# Tuning an antibody Fv against a MerR family regulator

The starting design is an antibody Fv set against a MerR family transcriptional regulator from Clostridiaceae, possibly a single domain of it.

Target: MKNLYSIGEVSKIKKVTVKALRYYHKVGILIPKYIDDNTGYRYYSIDQFIHIDVIKGCRALGTSIAELQGIFKDCETEKLLKFLHIKKITS

Starting design: VH: QVQLVQSGAELKKPGASVKLSCKASGYTSDTDIFSWVKQATGQGLEWIGEIFLAFNLAYYNEKFKGRATLTADKSTSTAYMELRSLRSEDSAVYFCARGVPNDPDPIWGTGTTVTVSS VL: DIQMTQSPSSLSASVGDRVTITCKASDHIDGELAWYQQKPGQAPRLLISGASTLLTGVPSRFSGSGTGKDYTLTISSLQPEDFATYYCQQEFTTEYTFGGGTKVEIK

In silico complex, binder last:
């Protein structure tokens, strides 16, 4: 079973640009699960796909990028899904 | 459509500083990234750095670290590059480019010529 | 820091020729490579992102390929408007390194 996905694979599966994934990494919103020390390749785990869904959902509802950074400092999957649900209601 | 307006040409002496501006007009985004690229006459392109508008967070080419400072003004969608301790090899056209995460195609400015001569 | 070695540095070709330009990275870049076209007195124009993805409005005669360290830009049938200098750029690391450029001259 595949546990890690390259940035290119995530981009294709989640329909998010590689540029967006680099953005999220550089600003601390979504940090790749594993970065190969020798090559620098970025790898994501399957549970991080839910984090991408939260980012996309929140952005579609008007959440600022700064607000997202604050949310992901305290990030567990259940907390992120709860935040998205609240955002849908208040939007 | 977004357009980038870069500041005018600069004539400087060695040892001086220059601060270039790049203003995005039209549509703006909280995810705007501004990049700076140097091109000396008859030479290739050299990436200087980028700045994340929302966070005033900059990343630099190591060659320019310590001499270049990138800043941005969110309220005016303007990026700035200051280059200190100018040398003759800093004579170049300096381009800015603006991109967003969801669009692979950046918008480019027309460049600012900086001339450093004694 | 990743160095990009671009070859050839210049070439001359006739309209209709197939042109191939290569870039070699000093380390693996996982396909995070862009190709730019620049005409004299103009800003660079992005042609290809992600090694092989053609940007909207770029003619289909342009194509990109490659993996690992080795990448290629191909112009299948050179046109007069393709006179320009072409640059590759890696976007894999935090320092987005350009290749040295390839000047394409049309006979």
């Amino acid at each position: 079973m595949k546990n890690l996905y390259s940035i290119g694979e995530v981009s294709k599966i989640k329909k998010v640009t590689v540029k967006a994934l680099r953005y999220y990494h550089k600003v601390g919103i979504l940090i790749p699960k594993y970065i190969d020390d020798n090559t620098g390749y970025r790898y994501y785990s399957i549970d991080q796909f839910i984090h991408i869904d939260v980012i996309k959902g929140c952005r579609a509802l008007g959440t600022s990028i700064a607000e997202l950074q604050g949310i992901f400092k305290d990030c567990e999957t259940e907390k992120l899904l709860k935040f998205l649900h609240i955002k849908k209601i208040t939007s | 459509q977004v357009q980038l307006v870069q500041s005018g040409a600069e004539l400087k002496k060695p040892g001086a500083s220059v601060k270039l501006s790049c203003k995005a007009s039209g549509y703006t985004s909280d995810t705007d990234i501004f990049s700076w690229v140097k091109q000396a006459t008859g030479q290739g392109l050299e990436w200087i750095g980028e700045i994340f508008l929302a966070f005033n967070l900059a990343y630099y080419n190591e060659k320019f670290k310590g001499r270049a400072t990138l800043t941005a003004d969110k309220s005016t969608s303007t990026a700035y590059m200051e280059l200190r301790s100018l040398r003759s090899e800093d004579s170049a056209v300096y381009f800015c480019a603006r991109g967003v995460p969801n669009d692979p195609d950046p918008i480019w400015g027309t460049g600012t010529t900086v001339t450093v001569s004694s | 820091d990743i160095q990009m070695t671009q070859s050839p540095s210049s070439l001359s070709a006739s309209v209709g020729d197939r042109v191939t330009i290569t870039c070699k990275a000093s380390d693996h870049i996982d396909g995070e490579l862009a190709w730019y076209q620049q005409k004299p007195g103009q800003a660079p124009r992005l042609l290809i992102s992600g090694a092989s993805t053609l940007l909207t409005g770029v003619p289909s005669r342009f194509s990109g390929s490659g993996t690992g360290k080795d990448y290629t830009l191909t112009i299948s049938s050179l046109q007069p408007e393709d006179f320009a200098t072409y640059y590759c750029q890696q976007e894999f690391t935090t320092e987005y390194t350009f290749g040295g450029g390839t000047k394409v001259e049309i006979k």

Numbering is sequential along each chain. H: and L: mark the binder's heavy and light chains, and unprefixed residues belong to the target. All structures and outcomes here are computed predictions, not laboratory measurements.

The heavy chain covers a helical surface around Tyr23, Val27 and Ile65, while the light chain lies against the strand carrying Tyr41. Acidic side chains form salt bridges: H:Asp30 with Arg59, H:Glu50 with Lys26, L:Glu32 with Arg22 and Arg42, and L:Glu91 with Arg22.

## Round 1

With H:F55W + H:G99N + L:D30S, the binder is predicted to bind far less tightly. Originally, H:Phe55 nestles among Tyr23, Val27, Ile65, Ala66 and Gln69, H:Gly99 grazes Lys19, and L:Asp30 rests on Tyr41. The variant has no reliable pose. Tryptophan may overfill its pocket, but any of the changes could be responsible.

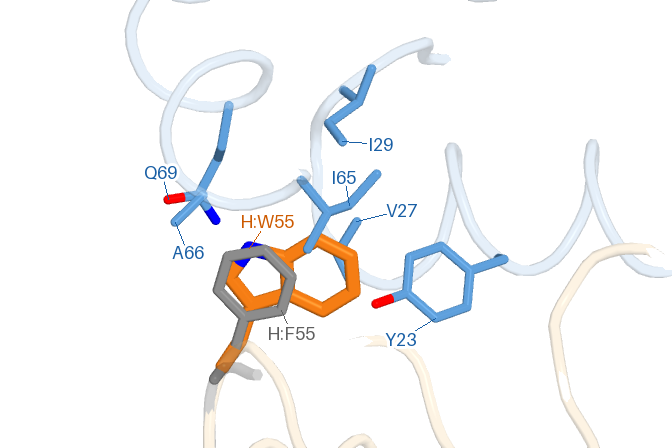
H:F55W overlaid on the earlier pose near Tyr23, Val27 and Ile65, with the old side chain gray, the new one orange and target residues blue. Throughout, dashed lines are the polar contacts of just the one model drawn; the text counts only contacts that most of the models share.

## Round 2

Versus the starting design, H:D30E + H:V100D + H:N102D binds much worse in the prediction. H:Glu30 keeps its hold on Ile65 but loses the Arg59 salt bridge, which H:Asp102 takes up. H:Asp100 loses valine's faint contact with Lys19. H:Phe55 also leaves Tyr23 and the light chain loses strand contacts, suggesting that the added charges shift the binder.

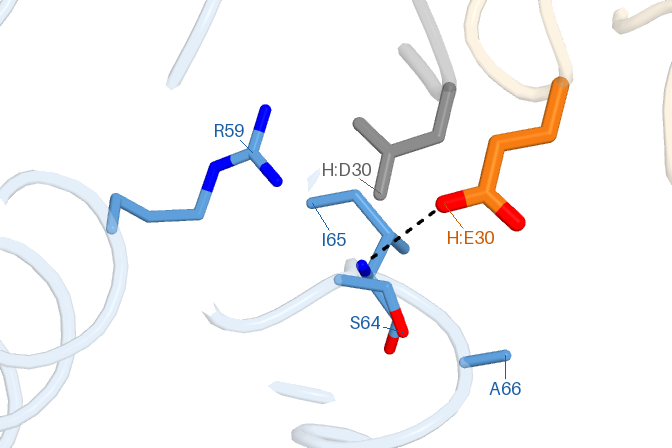
H:D30E beside Arg59 and Ile65.

## Round 3

Variant H:F55W + H:Y59W + H:N102L behaves computationally as a severely compromised binder, with no dependable pose. It enlarges both the pocket-filling H:Phe55 and H:Tyr59, which lies on Lys26 and hydrogen-bonds to its backbone. H:Asn102 only brushes Thr17 and Ala20. Crowding is plausible, though no change is isolated.

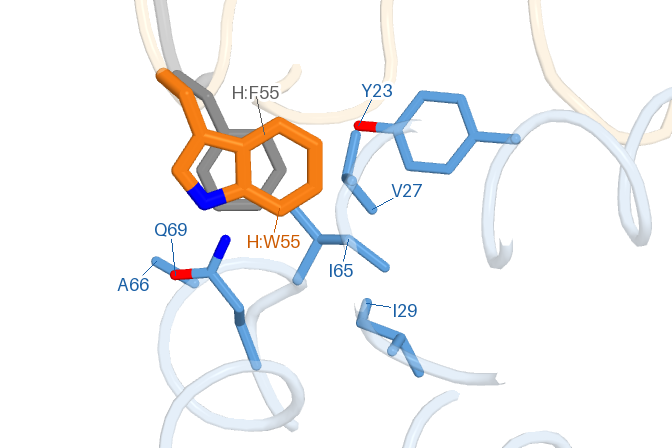
H:F55W overlaid on the earlier pose among Tyr23, Val27, Ile65 and Ala66.

## Round 4

I'd call H:F55L a heavy loser for predicted binding. This change alone leaves the pose uncertain. Leucine is hydrophobic but lacks the broad, flat ring that spans Tyr23 to Gln69. Together with the tryptophan variants, this suggests the pocket needs phenylalanine's particular size and shape.

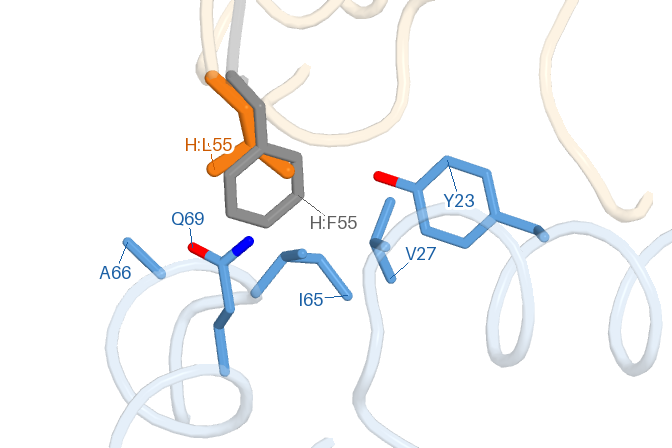
H:F55L among Tyr23, Val27, Ile65, Ala66 and Gln69.

## Round 5

With H:V100Y, the modelled binder holds the target far less tightly and finds no convincing pose. H:Val100 only skims Lys19, so lost contacts cannot explain this. Valine may instead help shape CDR-H3 in a way that neither tyrosine nor the earlier aspartate does.

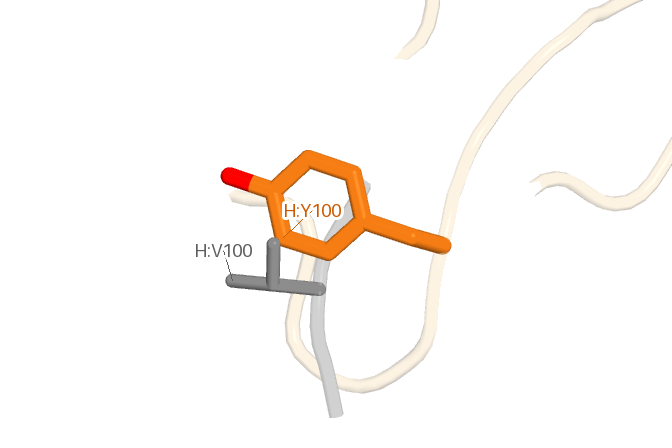
H:V100Y, with no target residue near enough to draw.

## Round 6

Versus the starting design, L:D30V is expected to bind much worse, and its placement is unresolved. L:Asp30 in CDR-L1 lies against Tyr41 and hydrogen-bonds to it through the binder's backbone. Valine could make that bond in principle, but its branching near the backbone may distort the loop.

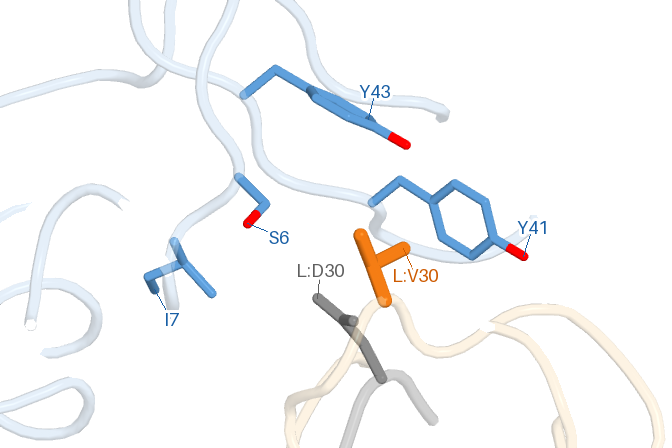
L:D30V near Ser6, Ile7, Tyr41 and Tyr43.

## Round 7

Variant H:F52Y + H:Y59F + L:D30Q behaves as an improved binder in the prediction and becomes the best design so far. H:Tyr52 keeps the aromatic packing on Tyr23, Lys26 and Val27. H:Phe59 still lies on Lys26 without the hydrogen bond, and L:Gln30 preserves the Tyr41 contacts. L:Phe92 loses its backbone hydrogen bond to Arg42. These contacts do not explain the gain, but they show that those bonds can be spared here.

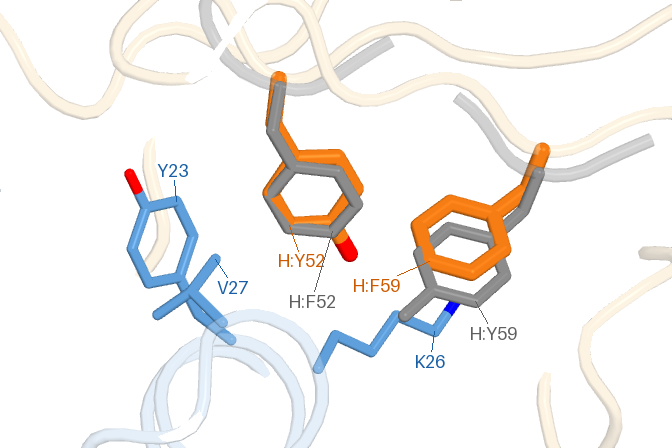
H:F52Y and H:Y59F beside Tyr23, Lys26 and Val27.

## Round 8

I'd call H:P101S + L:E91D + L:Y96F a big loser for modelled binding, and no trustworthy pose emerges. The changes remove the proline ring resting on Ala20 and Tyr23, shorten the acid reaching Arg22, and delete the hydroxyl bonded to Lys26. Any of these could matter.

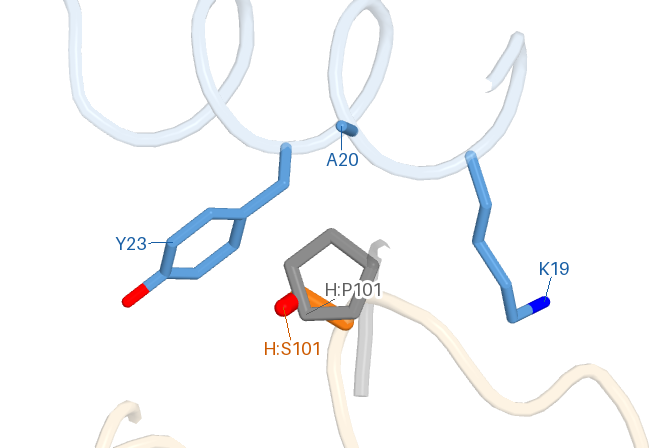
H:P101S near Lys19, Ala20 and Tyr23.

## Round 9

With H:D30F + H:E50R + H:Y52P, the binder is expected to bind far less tightly. No pose is well supported. The acids paired with Arg59 and Lys26 are gone, and the new arginine would probably repel Lys26. Proline also removes the aromatic ring lying on Tyr23 and Val27.

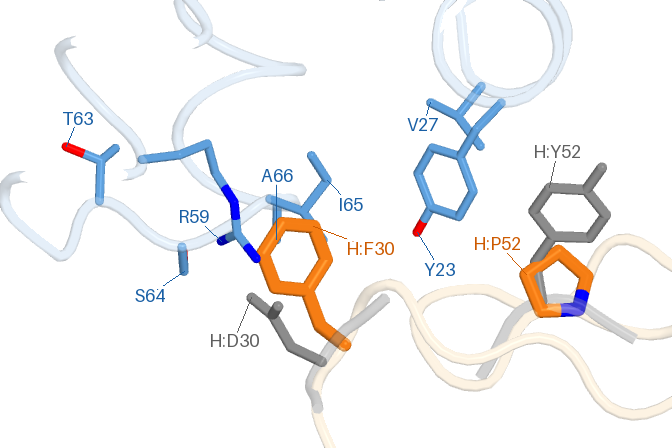
H:D30F and H:Y52P overlaid on the earlier pose near Tyr23, Val27, Arg59 and Ile65.

## Round 10

Versus the best design so far, H:L53R is predicted to bind better, and it is carried forward. Neither leucine nor arginine at this CDR-H2 position makes lasting contact with the target, so the contacts offer no explanation. An indirect effect on the loop is possible.

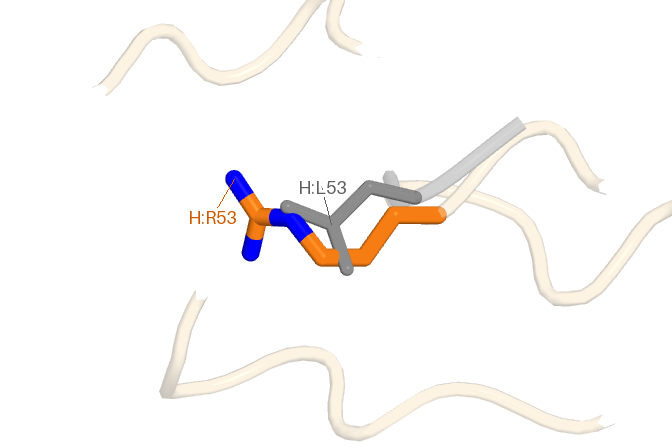
H:L53R, with no target residue near enough to draw.

## Round 11

Variant H:D30L + H:I33M + L:T94G behaves as a badly compromised binder in the model, without a credible pose. Leucine cannot replace the salt bridge from H:Asp30 to Arg59. Methionine alters the side chain packed on Tyr23, and glycine may loosen CDR-L3 where L:Thr94 brushes Lys26. Their effects cannot be separated.

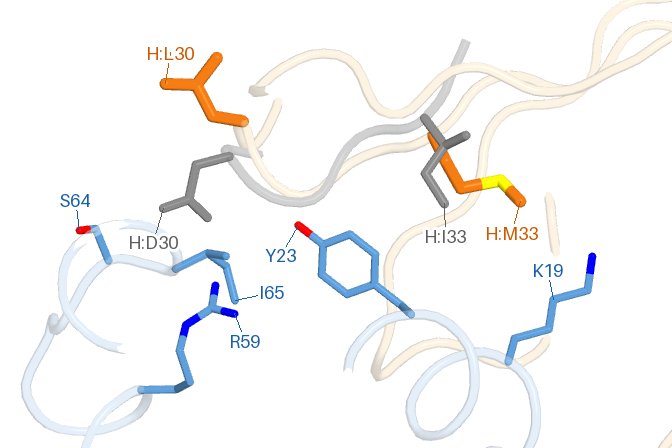
H:D30L and H:I33M near Tyr23, Arg59 and Ile65.

## Round 12

I'd call H:P104D + H:P106D + L:G31N a winner for predicted binding, and it becomes the best design so far. H:Asp106 forms a salt bridge with Lys19, where proline had no steady contact. H:Asp104 stays peripheral, near Thr17 and Lys19, and L:Asn31, like the glycine, makes no lasting contact.

The backbones of H:Val100 and H:Asp103 now hydrogen-bond to Lys19, and that of H:Pro101 to the Ala20 backbone, although L:Glu91 loses its backbone bond to Arg22. Trading prolines for acids may let CDR-H3 settle around the lysine, but the gain belongs to the changes as a set.

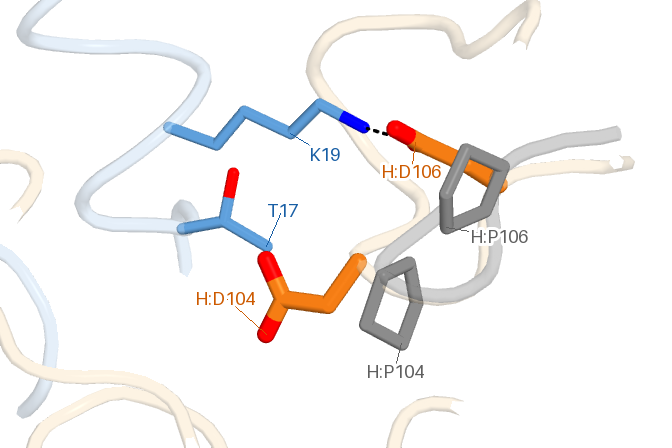
H:P104D and H:P106D beside Thr17 and Lys19.

## Round 13

With H:S29T + H:N102P + L:E32S, the binder is modelled as binding far less tightly. L:Glu32 packs on Val18 and bridges Arg22 and Arg42, whereas serine manages only a hydrogen bond to Arg22. H:Thr29 still just grazes Arg59. H:Pro102 and H:Asp104 gain contacts with Thr17, but H:Phe55 slips from Tyr23, Ala66 and Gln69. Losing the acid is a likely contributor.

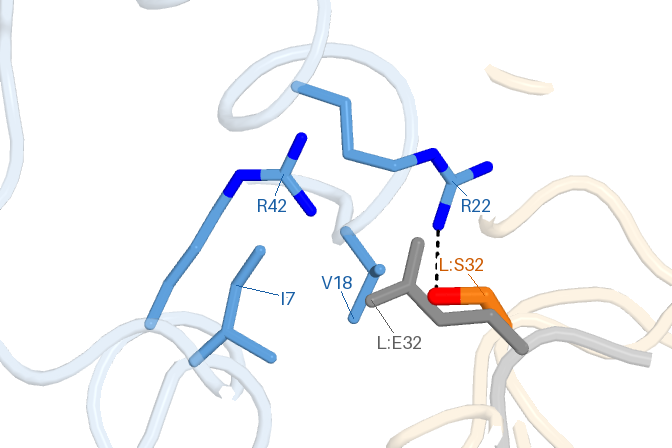
L:E32S near Val18, Arg22 and Arg42.

## Round 14

Versus the best design so far, H:P101D is computed to bind worse. Aspartate keeps the backbone bonds to Thr17 and Ala20 and the packing on Ala20 and Tyr23, so the contacts do not explain the drop. Proline's rigid, nonpolar ring may suit this spot better than aspartate or the earlier serine.

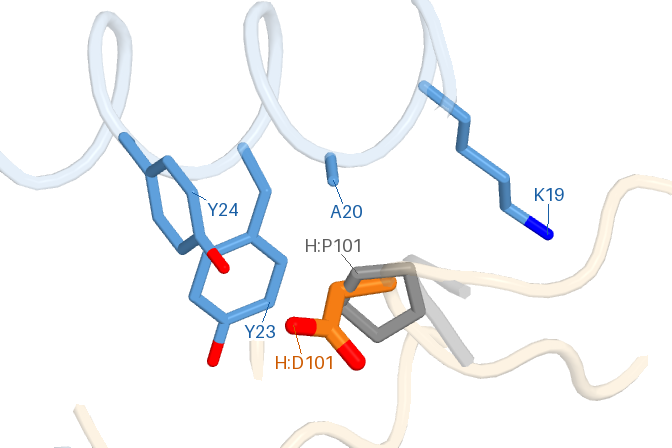
H:P101D near Lys19, Ala20, Tyr23 and Tyr24.

## Round 15

Variant H:T31F behaves as a greatly compromised binder in the prediction. The ring retains threonine's contacts with Tyr23 and Ile65 and also reaches Arg59 and Leu68. However, H:Asp30 loses its salt bridge, H:Phe55 leaves Ala66, and H:Pro101 loses its backbone bond to Ala20. The extra bulk seems to displace more valuable contacts than it adds.

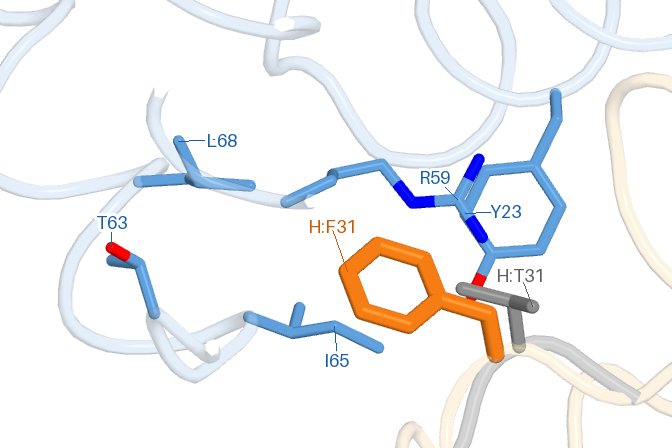
H:T31F among Tyr23, Arg59, Ile65 and Leu68.

## Round 16

I'd call H:D30L + H:F59S + L:Y96S a major loser for expected binding, with no settled pose. Leucine again removes the acid facing Arg59. The serines strip away the ring lying on Lys26 and the tyrosine hydrogen-bonded to it, probably leaving that lysine poorly held.

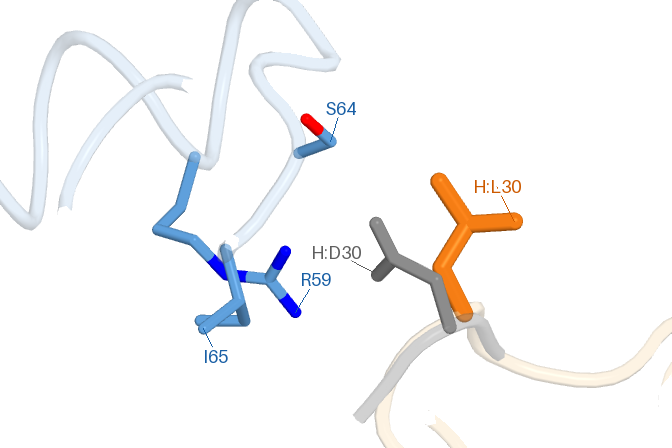
H:D30L beside Arg59, Ser64 and Ile65.

## What this target wants from a binder

The best design overall comes from round 12 and carries H:F52Y + H:L53R + H:Y59F + H:P104D + H:P106D + L:D30Q + L:G31N. It is predicted to bind far better than the starting design, with a confidently modelled interface.

Final design: VH: QVQLVQSGAELKKPGASVKLSCKASGYTSDTDIFSWVKQATGQGLEWIGEIYRAFNLAFYNEKFKGRATLTADKSTSTAYMELRSLRSEDSAVYFCARGVPNDDDDIWGTGTTVTVSS VL: DIQMTQSPSSLSASVGDRVTITCKASDHIQNELAWYQQKPGQAPRLLISGASTLLTGVPSRFSGSGTGKDYTLTISSLQPEDFATYYCQQEFTTEYTFGGGTKVEIK

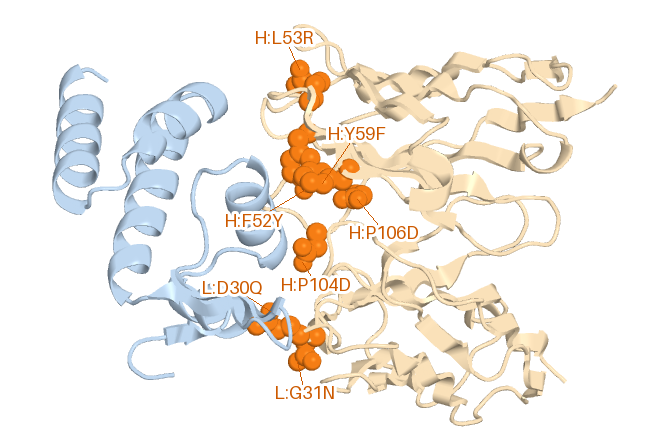
The final complex, with the target pale blue, the binder pale orange and the changed side chains as orange spheres.

The predictions favor acids facing the target's basic residues: H:Asp30 at Arg59, H:Glu50 at Lys26, H:Asp106 at Lys19, L:Glu32 at Arg22 and Arg42, and L:Glu91 at Arg22. These positions were changed only in combinations, so their individual worth is inferred.

Around Tyr23 and Ile65, the predictions favor a close fit, with phenylalanine at H:55, compact threonine at H:31 and proline at H:101. Rings at H:52 and H:59 cover Lys26, while L:Tyr96 hydrogen-bonds to it. On the strand, L:His28 and L:Phe92 lie against Tyr41, as does polar L:Gln30, which in the final design also reaches Ile7 and the Arg42 backbone. Away from the contacts, arginine is preferred to leucine at H:53.

The predictions disfavor added bulk at H:31 or H:100, leucine at H:55, valine at L:30, and combinations that remove the salt-bridging acids. Extra negative charge helps only in context: it accompanies a predicted gain beside Lys19, but a loss at H:101.